The starting design is a 77-residue minibinder that lays two helices against a thioredoxin family protein from Malacoplasma iowae. All structures and outcomes here are computed, so any effect on binding is a prediction rather than a measurement.

Target sequence: MKTIINVKSLNIKSFSSFLNKNKNKIIAIFYADWCPYCLRNVPQIISWISELKINNVIYIKIDDVNQDVWIDSFNKNEWNLKVVPTVRIYDKNKLIKEHSNEITKKEFENFIKE

Starting binder: SIARELRKAELILEFVLNNLKAEAPEDRKEFITQFVRHHHPDDADEILADIGRSRSAEFMVSVLRRWMYRLIREAFQ

This is the structural model for those sequences.
């Protein structure tokens, strides 16, 4: 699975399985359609990813019709997500980097280098 | 169960509080407006009226908590 823009079928188990099966680090972008900062920032991030030719990206919409995915996003024993938008880098199920809230182009470029 | 739904509500309220506190006070009204219109469309106007002109993240969440608890309890009557 290269990219997930809508996570209607994605749940915590399928996300964890996806991460564990992937040999490369994964950039995960958490967002909500109703979040004003997301509406502005996620399209920018998509554009930067395309410009930089980054392939290992997953987009996780937290507010889909599956209430369990929505609530699991906040659970400390699950994703422990605090805000949207948030960008994370995972190596398997290990979170190695996180940027919380809106990210600028310069911040994003630095985030993916390190 | 009602207990499960109330627990879910508290997780959602914590998330809302985190987002409101991460934003500048002047942006909080738009955030909470979009949140309540998306998740509680039938009651959004009344919820927003109860929030009024406040920019306080804690006050906004306190209003939302009262409404979510009320709606959950009504669903289980």
């Amino acid at each position: 699975m290269k990219t997930i823009i809508n996570v209607k079928s994605l749940n915590i188990k399928s996300f964890s399985s996806f991460l564990n099966k992937n040999k490369n680090k994964i950039i995960a972008i958490f967002y909500a359609d109703w979040c004003p900062y997301c509406l502005r920032n996620v399209p920018q991030i998509i554009s930067w990813i395309s410009e930089l030719k980054i392939n290992n990206v997953i987009y996780i919409k937290i507010d889909d019709v599956n209430q369990d995915v929505w609530i699991d996003s906040f659970n400390k024993n699950e994703w422990n997500l605090k805000v949207v938008p948030t960008v994370r880098i995972y190596d398997k199920n290990k979170l190695i980097k996180e940027h919380s809230n809106e990210i600028t182009k310069k911040e994003f470029e630095n985030f993916i280098k390190e | 169960s009602i207990a499960r739904e109330l627990r879910k509500a508290e997780l959602i309220l914590e998330f809302v509080l985190n987002n409101l506190k991460a934003e500048a006070p002047e942006d909080r009204k738009e955030f909470i407006t979009q949140f309540v219109r998306h998740h509680h469309p039938d009651d959004a106007d009344e919820i927003l009226a109860d929030i009024g002109r406040s920019r306080s993240a804690e006050f906004m969440v306190s209003v939302l908590r009262r409404w979510m608890y009320r709606l959950i309890r009504e669903a289980f009557q």

On the binder's first helix, Phe15 sits among hydrophobic target residues including Trp34, Ile62 and Val83, while Asn19 hydrogen-bonds to the backbone of target Val84. The connecting loop meets target Tyr37, and the second helix covers target Trp34 and Pro36. Each candidate is built on, and compared with, the working design, the best so far. Swapped residues always belong to the binder, and the residues they touch to the target.

## Candidate 1

The swaps are asparagine 18 to tyrosine and phenylalanine 35 to isoleucine. Asn18 grazes Lys82 and Val83; Phe35 rests on Trp34. The pair comes out far behind in the prediction, with no reliable placement on the target. Crowding at 18 or lost aromatic packing at 35 could be responsible.

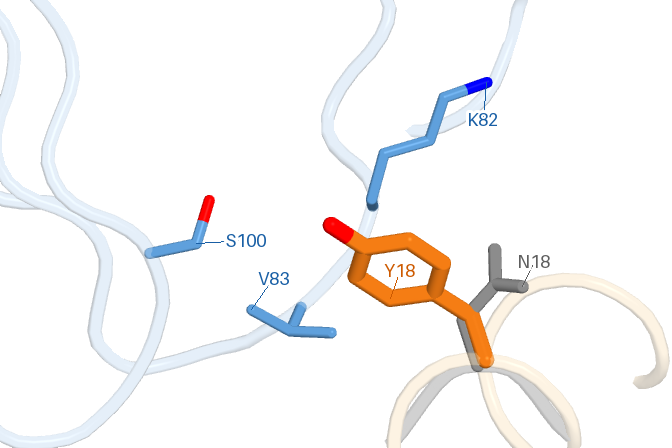
Asparagine 18 to tyrosine, overlaid on the earlier pose near target Lys82 and Val83, with the old side chain gray, the new orange and target residues blue. In every panel, a dashed line is a polar contact in that particular model; the description keeps to bonds found in a majority of the models.

## Candidate 2

This candidate changes isoleucine 12 to methionine, glutamine 34 to arginine and histidine 39 to tyrosine. Ile12 touches Trp70 and Ile71, Gln34 touches Pro36, and His39 touches Trp34 and Trp70. The prediction puts it ahead, making it the working design. Met12 meets Gln67 and Ile71, Arg34 lies against Trp34 and Leu39, and Tyr39 hydrogen-bonds to Trp34. Enclosing that tryptophan more fully may help, though the swaps share the credit.

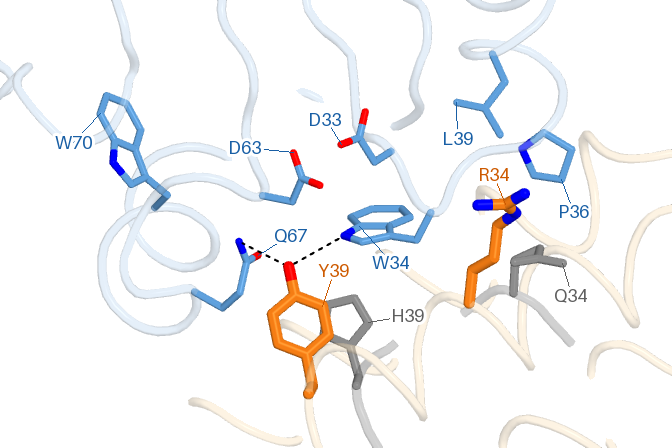
Histidine 39 to tyrosine and glutamine 34 to arginine, near target Trp34, Pro36 and Leu39.

## Candidate 3

A single swap takes aspartate 27 to alanine, on the second helix, where Asp27 brushes Pro36, Tyr37 and Arg40. It falls far behind, and the modelled pose becomes uncertain. Such light contacts explain little, though the negative charge may complement target Arg40.

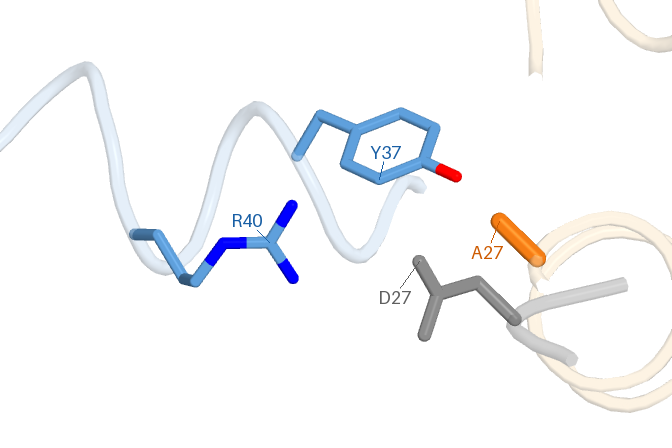
Aspartate 27 to alanine, near target Tyr37 and Arg40.

## Candidate 4

Three swaps arrive together: leucine 11 to methionine, glutamate 30 to arginine and phenylalanine 31 to methionine. Leu11 contacts Ile71 and Asn75, Glu30 contacts Pro36, and Phe31 spans Trp34, Cys35 and Pro36. The result is far behind in the prediction. Met11 loses Asn75, Met31 loses Cys35, and Arg30 brings positive charge near Arg40, suggesting thinner packing plus repulsion.

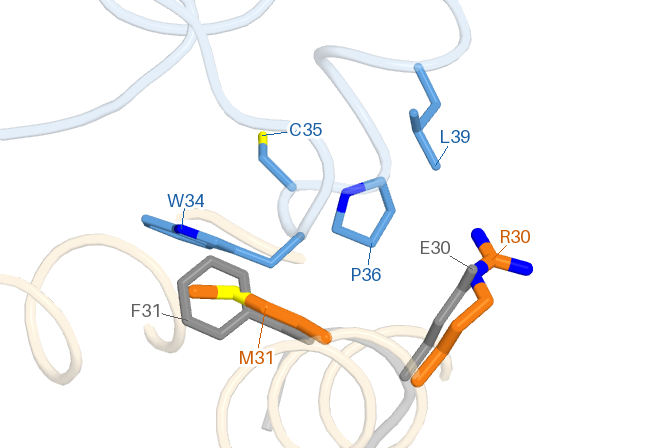
Phenylalanine 31 to methionine and glutamate 30 to arginine, near target Trp34, Cys35 and Pro36.

## Candidate 5

Around the loop, the swaps are alanine 22 to threonine, glutamate 23 to aspartate and glutamate 30 to lysine. Ala22 skims Tyr37, Val83 and Asn101; both glutamates touch Pro36, and Glu23 also Tyr37. This set comes out far behind. Thr22 meets Asn101 and Lys30 keeps Pro36, but the shorter Asp23 reaches only Tyr37. Lost reach or the charge reversal at 30 may matter.

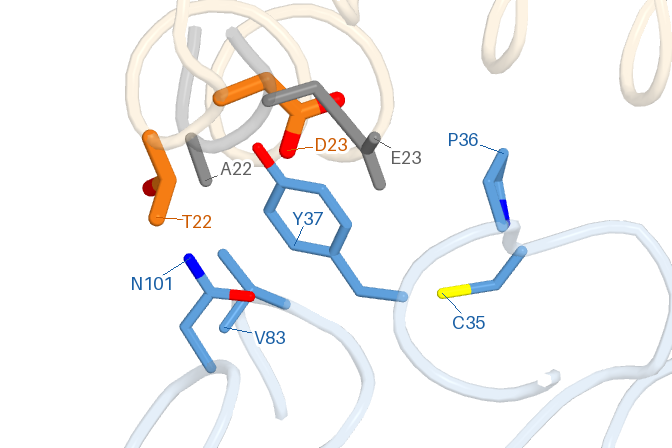
Alanine 22 to threonine and glutamate 23 to aspartate, near target Pro36, Tyr37 and Asn101.

## Candidate 6

The only swap is phenylalanine 15 to tyrosine. Phe15 nestles among Trp34, Ile62, Leu81, Lys82, Val83 and Val84. The prediction places tyrosine far behind and finds no dependable pose. This hydrophobic pocket probably lacks room, or a hydrogen-bond partner, for the added hydroxyl.

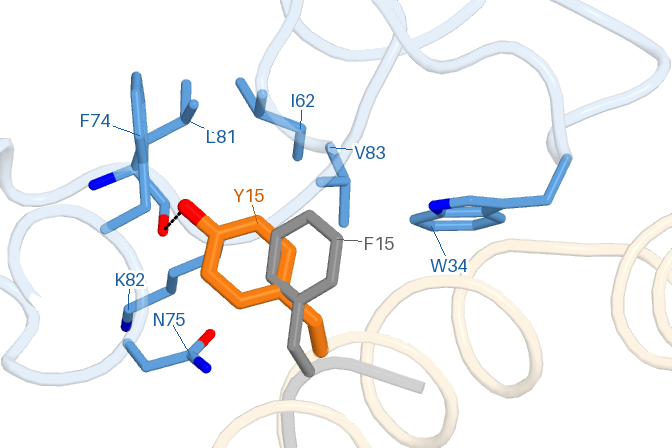
Phenylalanine 15 to tyrosine, among target Trp34, Ile62, Leu81 and Val83.

## Candidate 7

The first helix takes leucine 11 to tyrosine, phenylalanine 15 to aspartate and asparagine 19 to glutamine. Leu11 touches Ile71 and Asn75, Phe15 fills the pocket, and Asn19 bonds to the Val84 backbone. The candidate lands far behind, without a convincing pose. Burying a charge at 15 is a plausible cause, though not an isolated one.

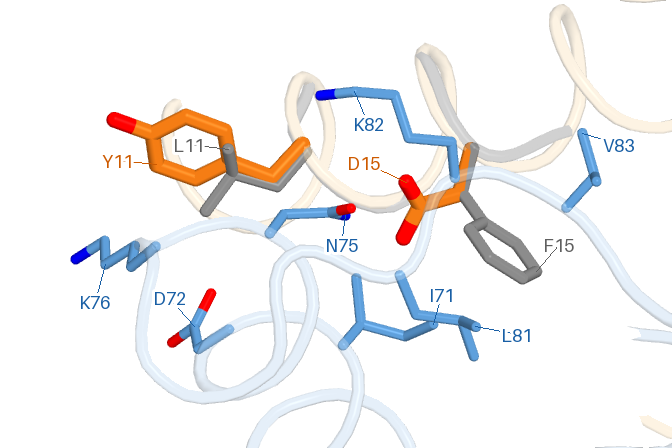
Phenylalanine 15 to aspartate and leucine 11 to tyrosine, overlaid on the earlier pose near target Ile71, Asn75 and Val83.

## Candidate 8

Here the swaps are arginine 7 to leucine, leucine 11 to phenylalanine and phenylalanine 15 to leucine. Arg7 has no regular partner, Leu11 lies on Ile71 and Asn75, and Phe15 occupies the pocket. Together they come out far behind. Phe11 turns to Phe74, Leu15 keeps Trp34, Lys82 and Val83, and binder Met12 loses both its contacts. The bulkier residue at 11 may displace the helix.

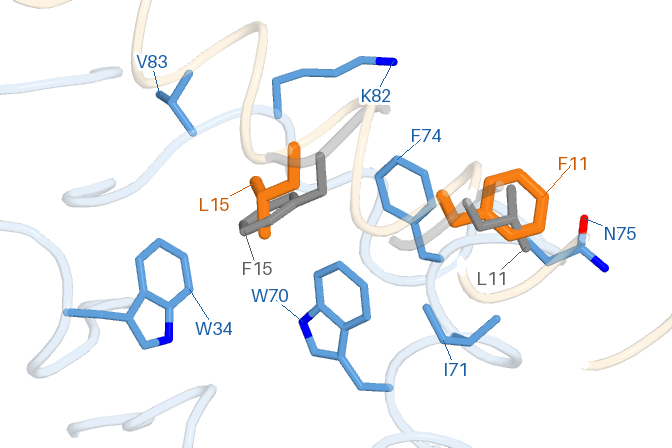
Phenylalanine 15 to leucine and leucine 11 to phenylalanine, near target Trp34, Phe74 and Val83.

## Candidate 9

This candidate combines lysine 8 to glutamate, phenylalanine 15 to leucine and asparagine 18 to leucine. Lys8 forms a salt bridge with Asp68, Phe15 holds the pocket, and Asn18 grazes Lys82 and Val83. In the prediction it is far behind, its placement unresolved. Glu8 could repel Asp68, while Leu18 gives up a polar side chain.

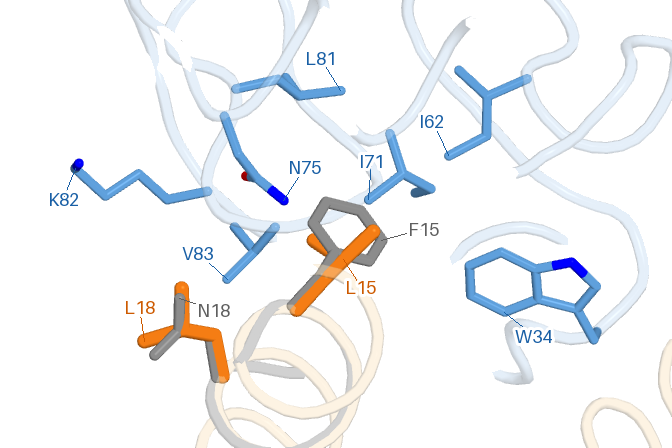
Phenylalanine 15 to leucine and asparagine 18 to leucine, overlaid on the earlier pose near target Lys82 and Val83.

## Candidate 10

The swaps are methionine 12 to serine and phenylalanine 15 to methionine, replacing side chains on Gln67 and Ile71 and in the pocket, respectively. The pair ends up far behind. Ser12 makes no lasting contact, and Met15 touches Trp34, Ile62, Phe74 and Leu81 but leaves Lys82 through Val84. Reduced packing at either position could explain it.

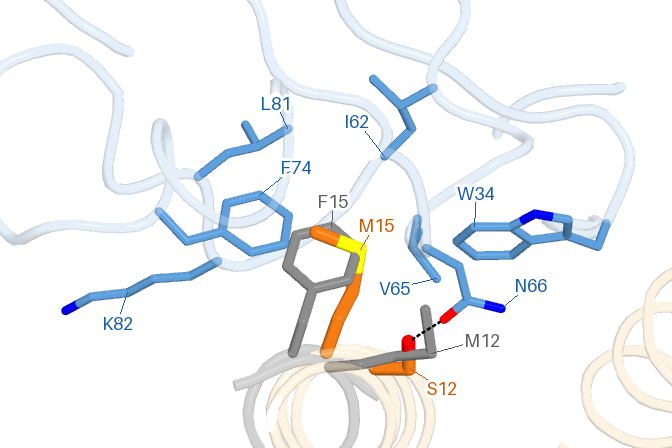
Phenylalanine 15 to methionine and methionine 12 to serine, near target Trp34, Ile62 and Phe74.

## Candidate 11

Leucine 11 to methionine accompanies glutamate 23 to lysine. Leu11 rests on Ile71 and Asn75, Glu23 on Pro36 and Tyr37. The prediction leaves this candidate far behind. Met11 keeps both partners, while Lys23 trades Pro36 for a hydrogen bond to Asn101. Binder Ala24 loses its backbone bond to Tyr37, so the loop may be less well seated.

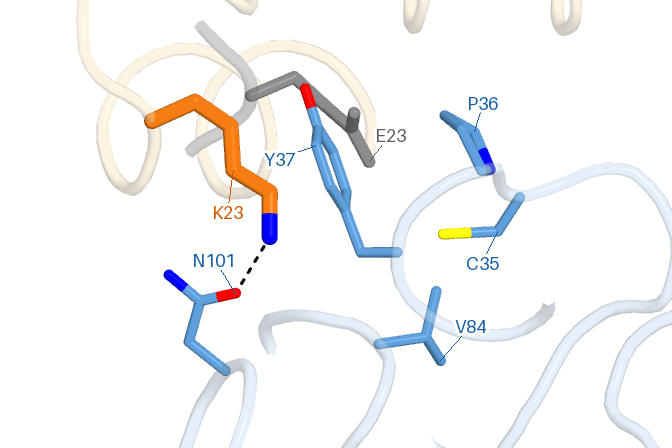
Glutamate 23 to lysine, near target Pro36, Tyr37 and Asn101.

## Candidate 12

The swaps are phenylalanine 15 to leucine, in the pocket, and glutamate 23 to methionine, where Glu23 lies on Pro36 and Tyr37. This pair comes out ahead and becomes the working design. Leu15 touches Trp70, Lys82 and Val83, and Met23 keeps both loop partners, whose rings plausibly suit an uncharged chain. Binder Asn18 gains a hydrogen bond to the Lys82 backbone, and binder Asp27 one to Tyr37. Leu15's earlier setbacks evidently depend on its companion swaps.

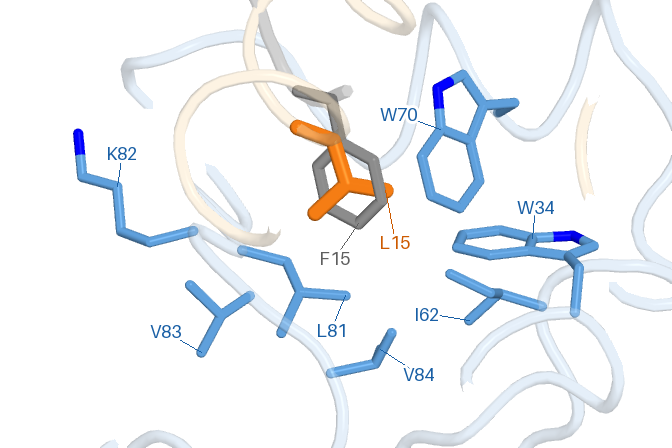
Phenylalanine 15 to leucine, near target Trp70, Lys82 and Val83.

## Candidate 13

Arginine 7 to leucine is paired with asparagine 19 to aspartate. Arg7 just reaches Ile71; Asn19 touches Val83 and bonds to the Val84 backbone. The outcome is far behind in the prediction, with no settled pose. Aspartate lacks the amide's hydrogen-bond donor, which may break that backbone link.

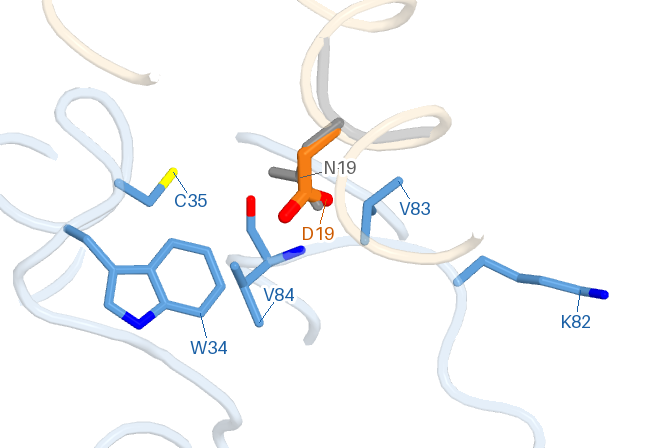
Asparagine 19 to aspartate, overlaid on the earlier pose near target Val83 and Val84.

## Candidate 14

This candidate makes leucine 15 to lysine and phenylalanine 31 to leucine. Leu15 contacts Trp70, Lys82 and Val83; Phe31 covers Trp34 through Pro36. It comes out behind. Lys15 retains only Trp70 and Leu31 loses Cys35, consistent with a charge avoiding the pocket and a smaller side chain covering less.

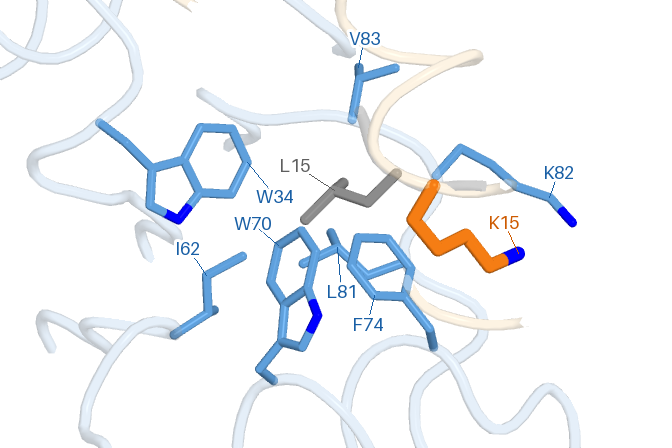
Leucine 15 to lysine, near target Trp70, Lys82 and Val83.

## Candidate 15

The second helix takes glutamate 30 to proline and arginine 34 to lysine. Glu30 leans on Pro36, Arg34 on Trp34 and Leu39. The prediction has the pair far behind. Pro30 hardly reaches Pro36, and Lys34 exchanges Trp34 for Pro36. Proline may distort the helix, and lysine lacks arginine's flat group for stacking on tryptophan.

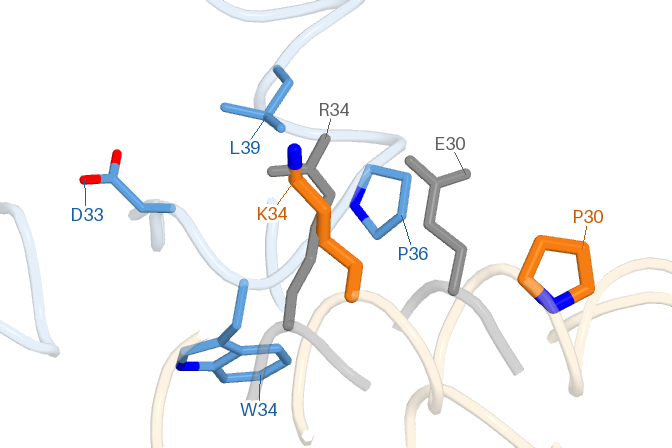
Arginine 34 to lysine and glutamate 30 to proline, near target Trp34, Pro36 and Leu39.

## Candidate 16

The lone swap is aspartate 43 to asparagine, at a loop position with no consistent target contact. It comes out ahead in the prediction and is carried forward. Asn43 also stays clear of the target, yet binder Lys8 leaves Asp68 and Ile71 for Asn75, Leu11 gains Asn77, and Met12 gains Phe74. Any effect is presumably indirect; the contacts do not show its cause.

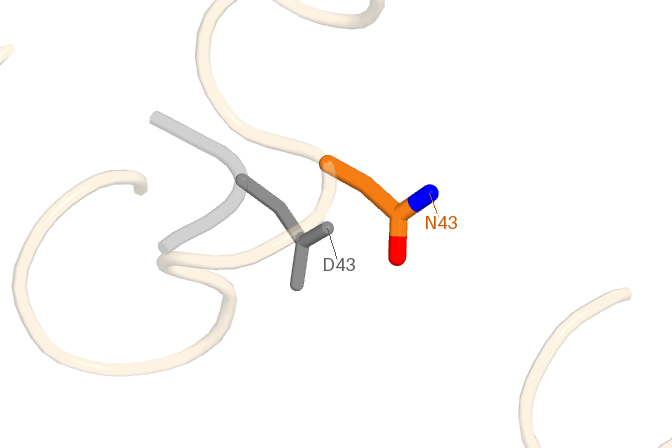
Aspartate 43 to asparagine, with no target residue close enough to draw.

## Candidate 17

The swaps are glutamate 14 to glutamine, leucine 15 to phenylalanine and phenylalanine 31 to asparagine. Glu14 forms a salt bridge with Lys82, Leu15 now touches Trp34, Phe74 and Leu81 through Val83, and Phe31 covers Trp34 through Pro36. The candidate falls behind. Phe15 reaches more of the pocket, but Gln14 loses the bridge and Asn31 loses Cys35, which may outweigh that.

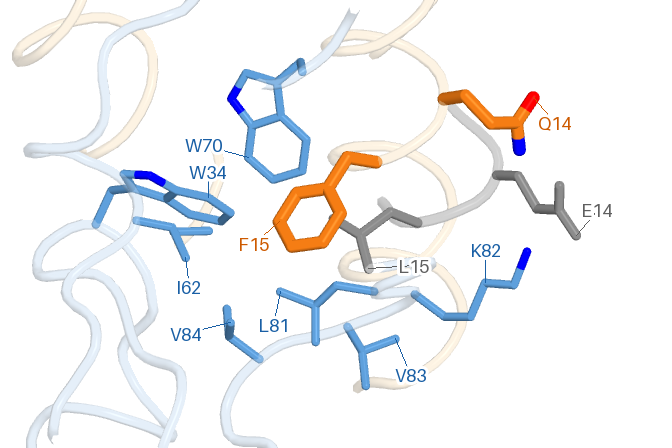
Leucine 15 to phenylalanine and glutamate 14 to glutamine, near target Trp34, Ile62 and Lys82.

## Candidate 18

Glutamate 14 to valine comes with alanine 24 to lysine. Glu14 pairs with Lys82, and Ala24's backbone bonds to Tyr37. The prediction sets this candidate behind. Lys24 preserves the backbone bond, whereas Val14 loses touch with the target, making the missing salt bridge the likelier cause.

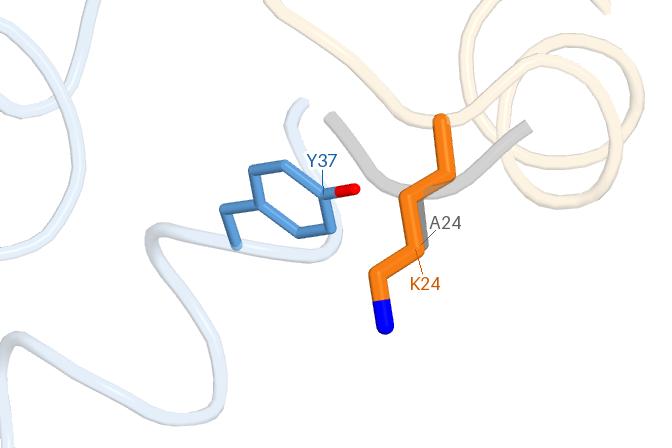
Alanine 24 to lysine, beside target Tyr37.

## Candidate 19

The swap is leucine 15 to glutamine, where Leu15 sits against Trp34, Phe74, Leu81, Lys82 and Val83. Glutamine comes out behind. It touches only Trp70, and binder residues 8, 11 and 12 each lose a contact. A polar amide seems poorly suited to this pocket.

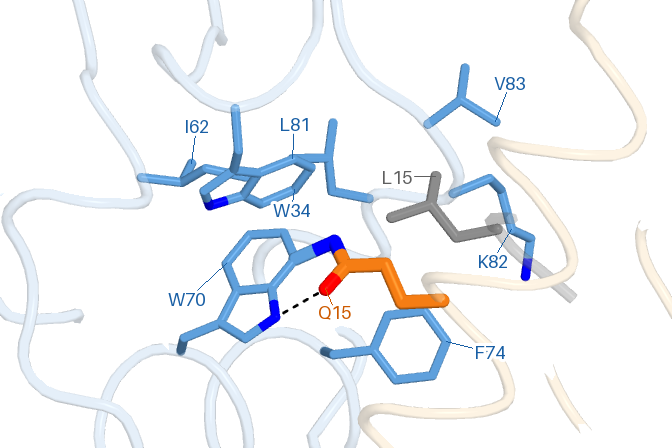
Leucine 15 to glutamine, near target Trp34, Trp70 and Phe74.

## What the target wants

The best design is candidate 16, which has a confidently modelled interface and comes out far ahead of the start in the prediction. It carries Met12, Leu15, Met23, Arg34, Tyr39 and Asn43.

Final binder: SIARELRKAELMLELVLNNLKAMAPEDRKEFITRFVRHYHPDNADEILADIGRSRSAEFMVSVLRRWMYRLIREAFQ

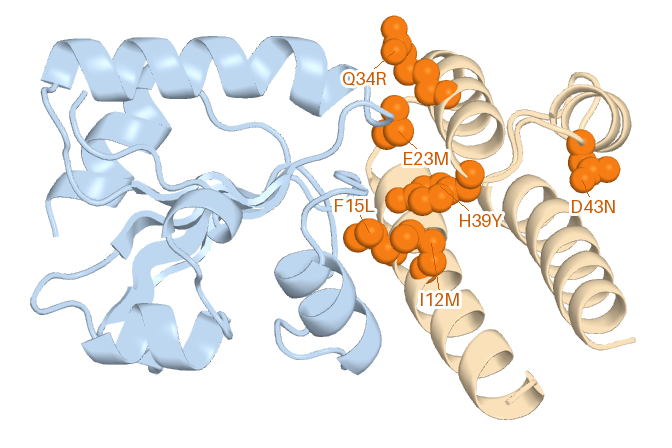
The final complex, with the target pale blue, the binder pale orange and side chains that differ from the start as orange spheres.

The predictions favor a hydrophobic residue at binder position 15, leucine in the best design, supported by Leu11 and Met12. Beside these, they favor Asn18 and Asn19 bonding to the target backbone and Glu14 pairing with target Lys82. Binder Met23 and Asp27 suit the patch around target Tyr37, while Phe31, Arg34, Phe35, His38 and Tyr39 surround target Trp34 with broad, flat groups. Binder Asn43 is favored without touching the target.

Single swaps argue against tyrosine or glutamine at 15 and alanine at 27. More tentatively, because the evidence comes from combined swaps, the predictions disfavor charge at 15, replacing Glu14 or Asn19, positive charge or proline at 30, and losing the aromatic ring at 31.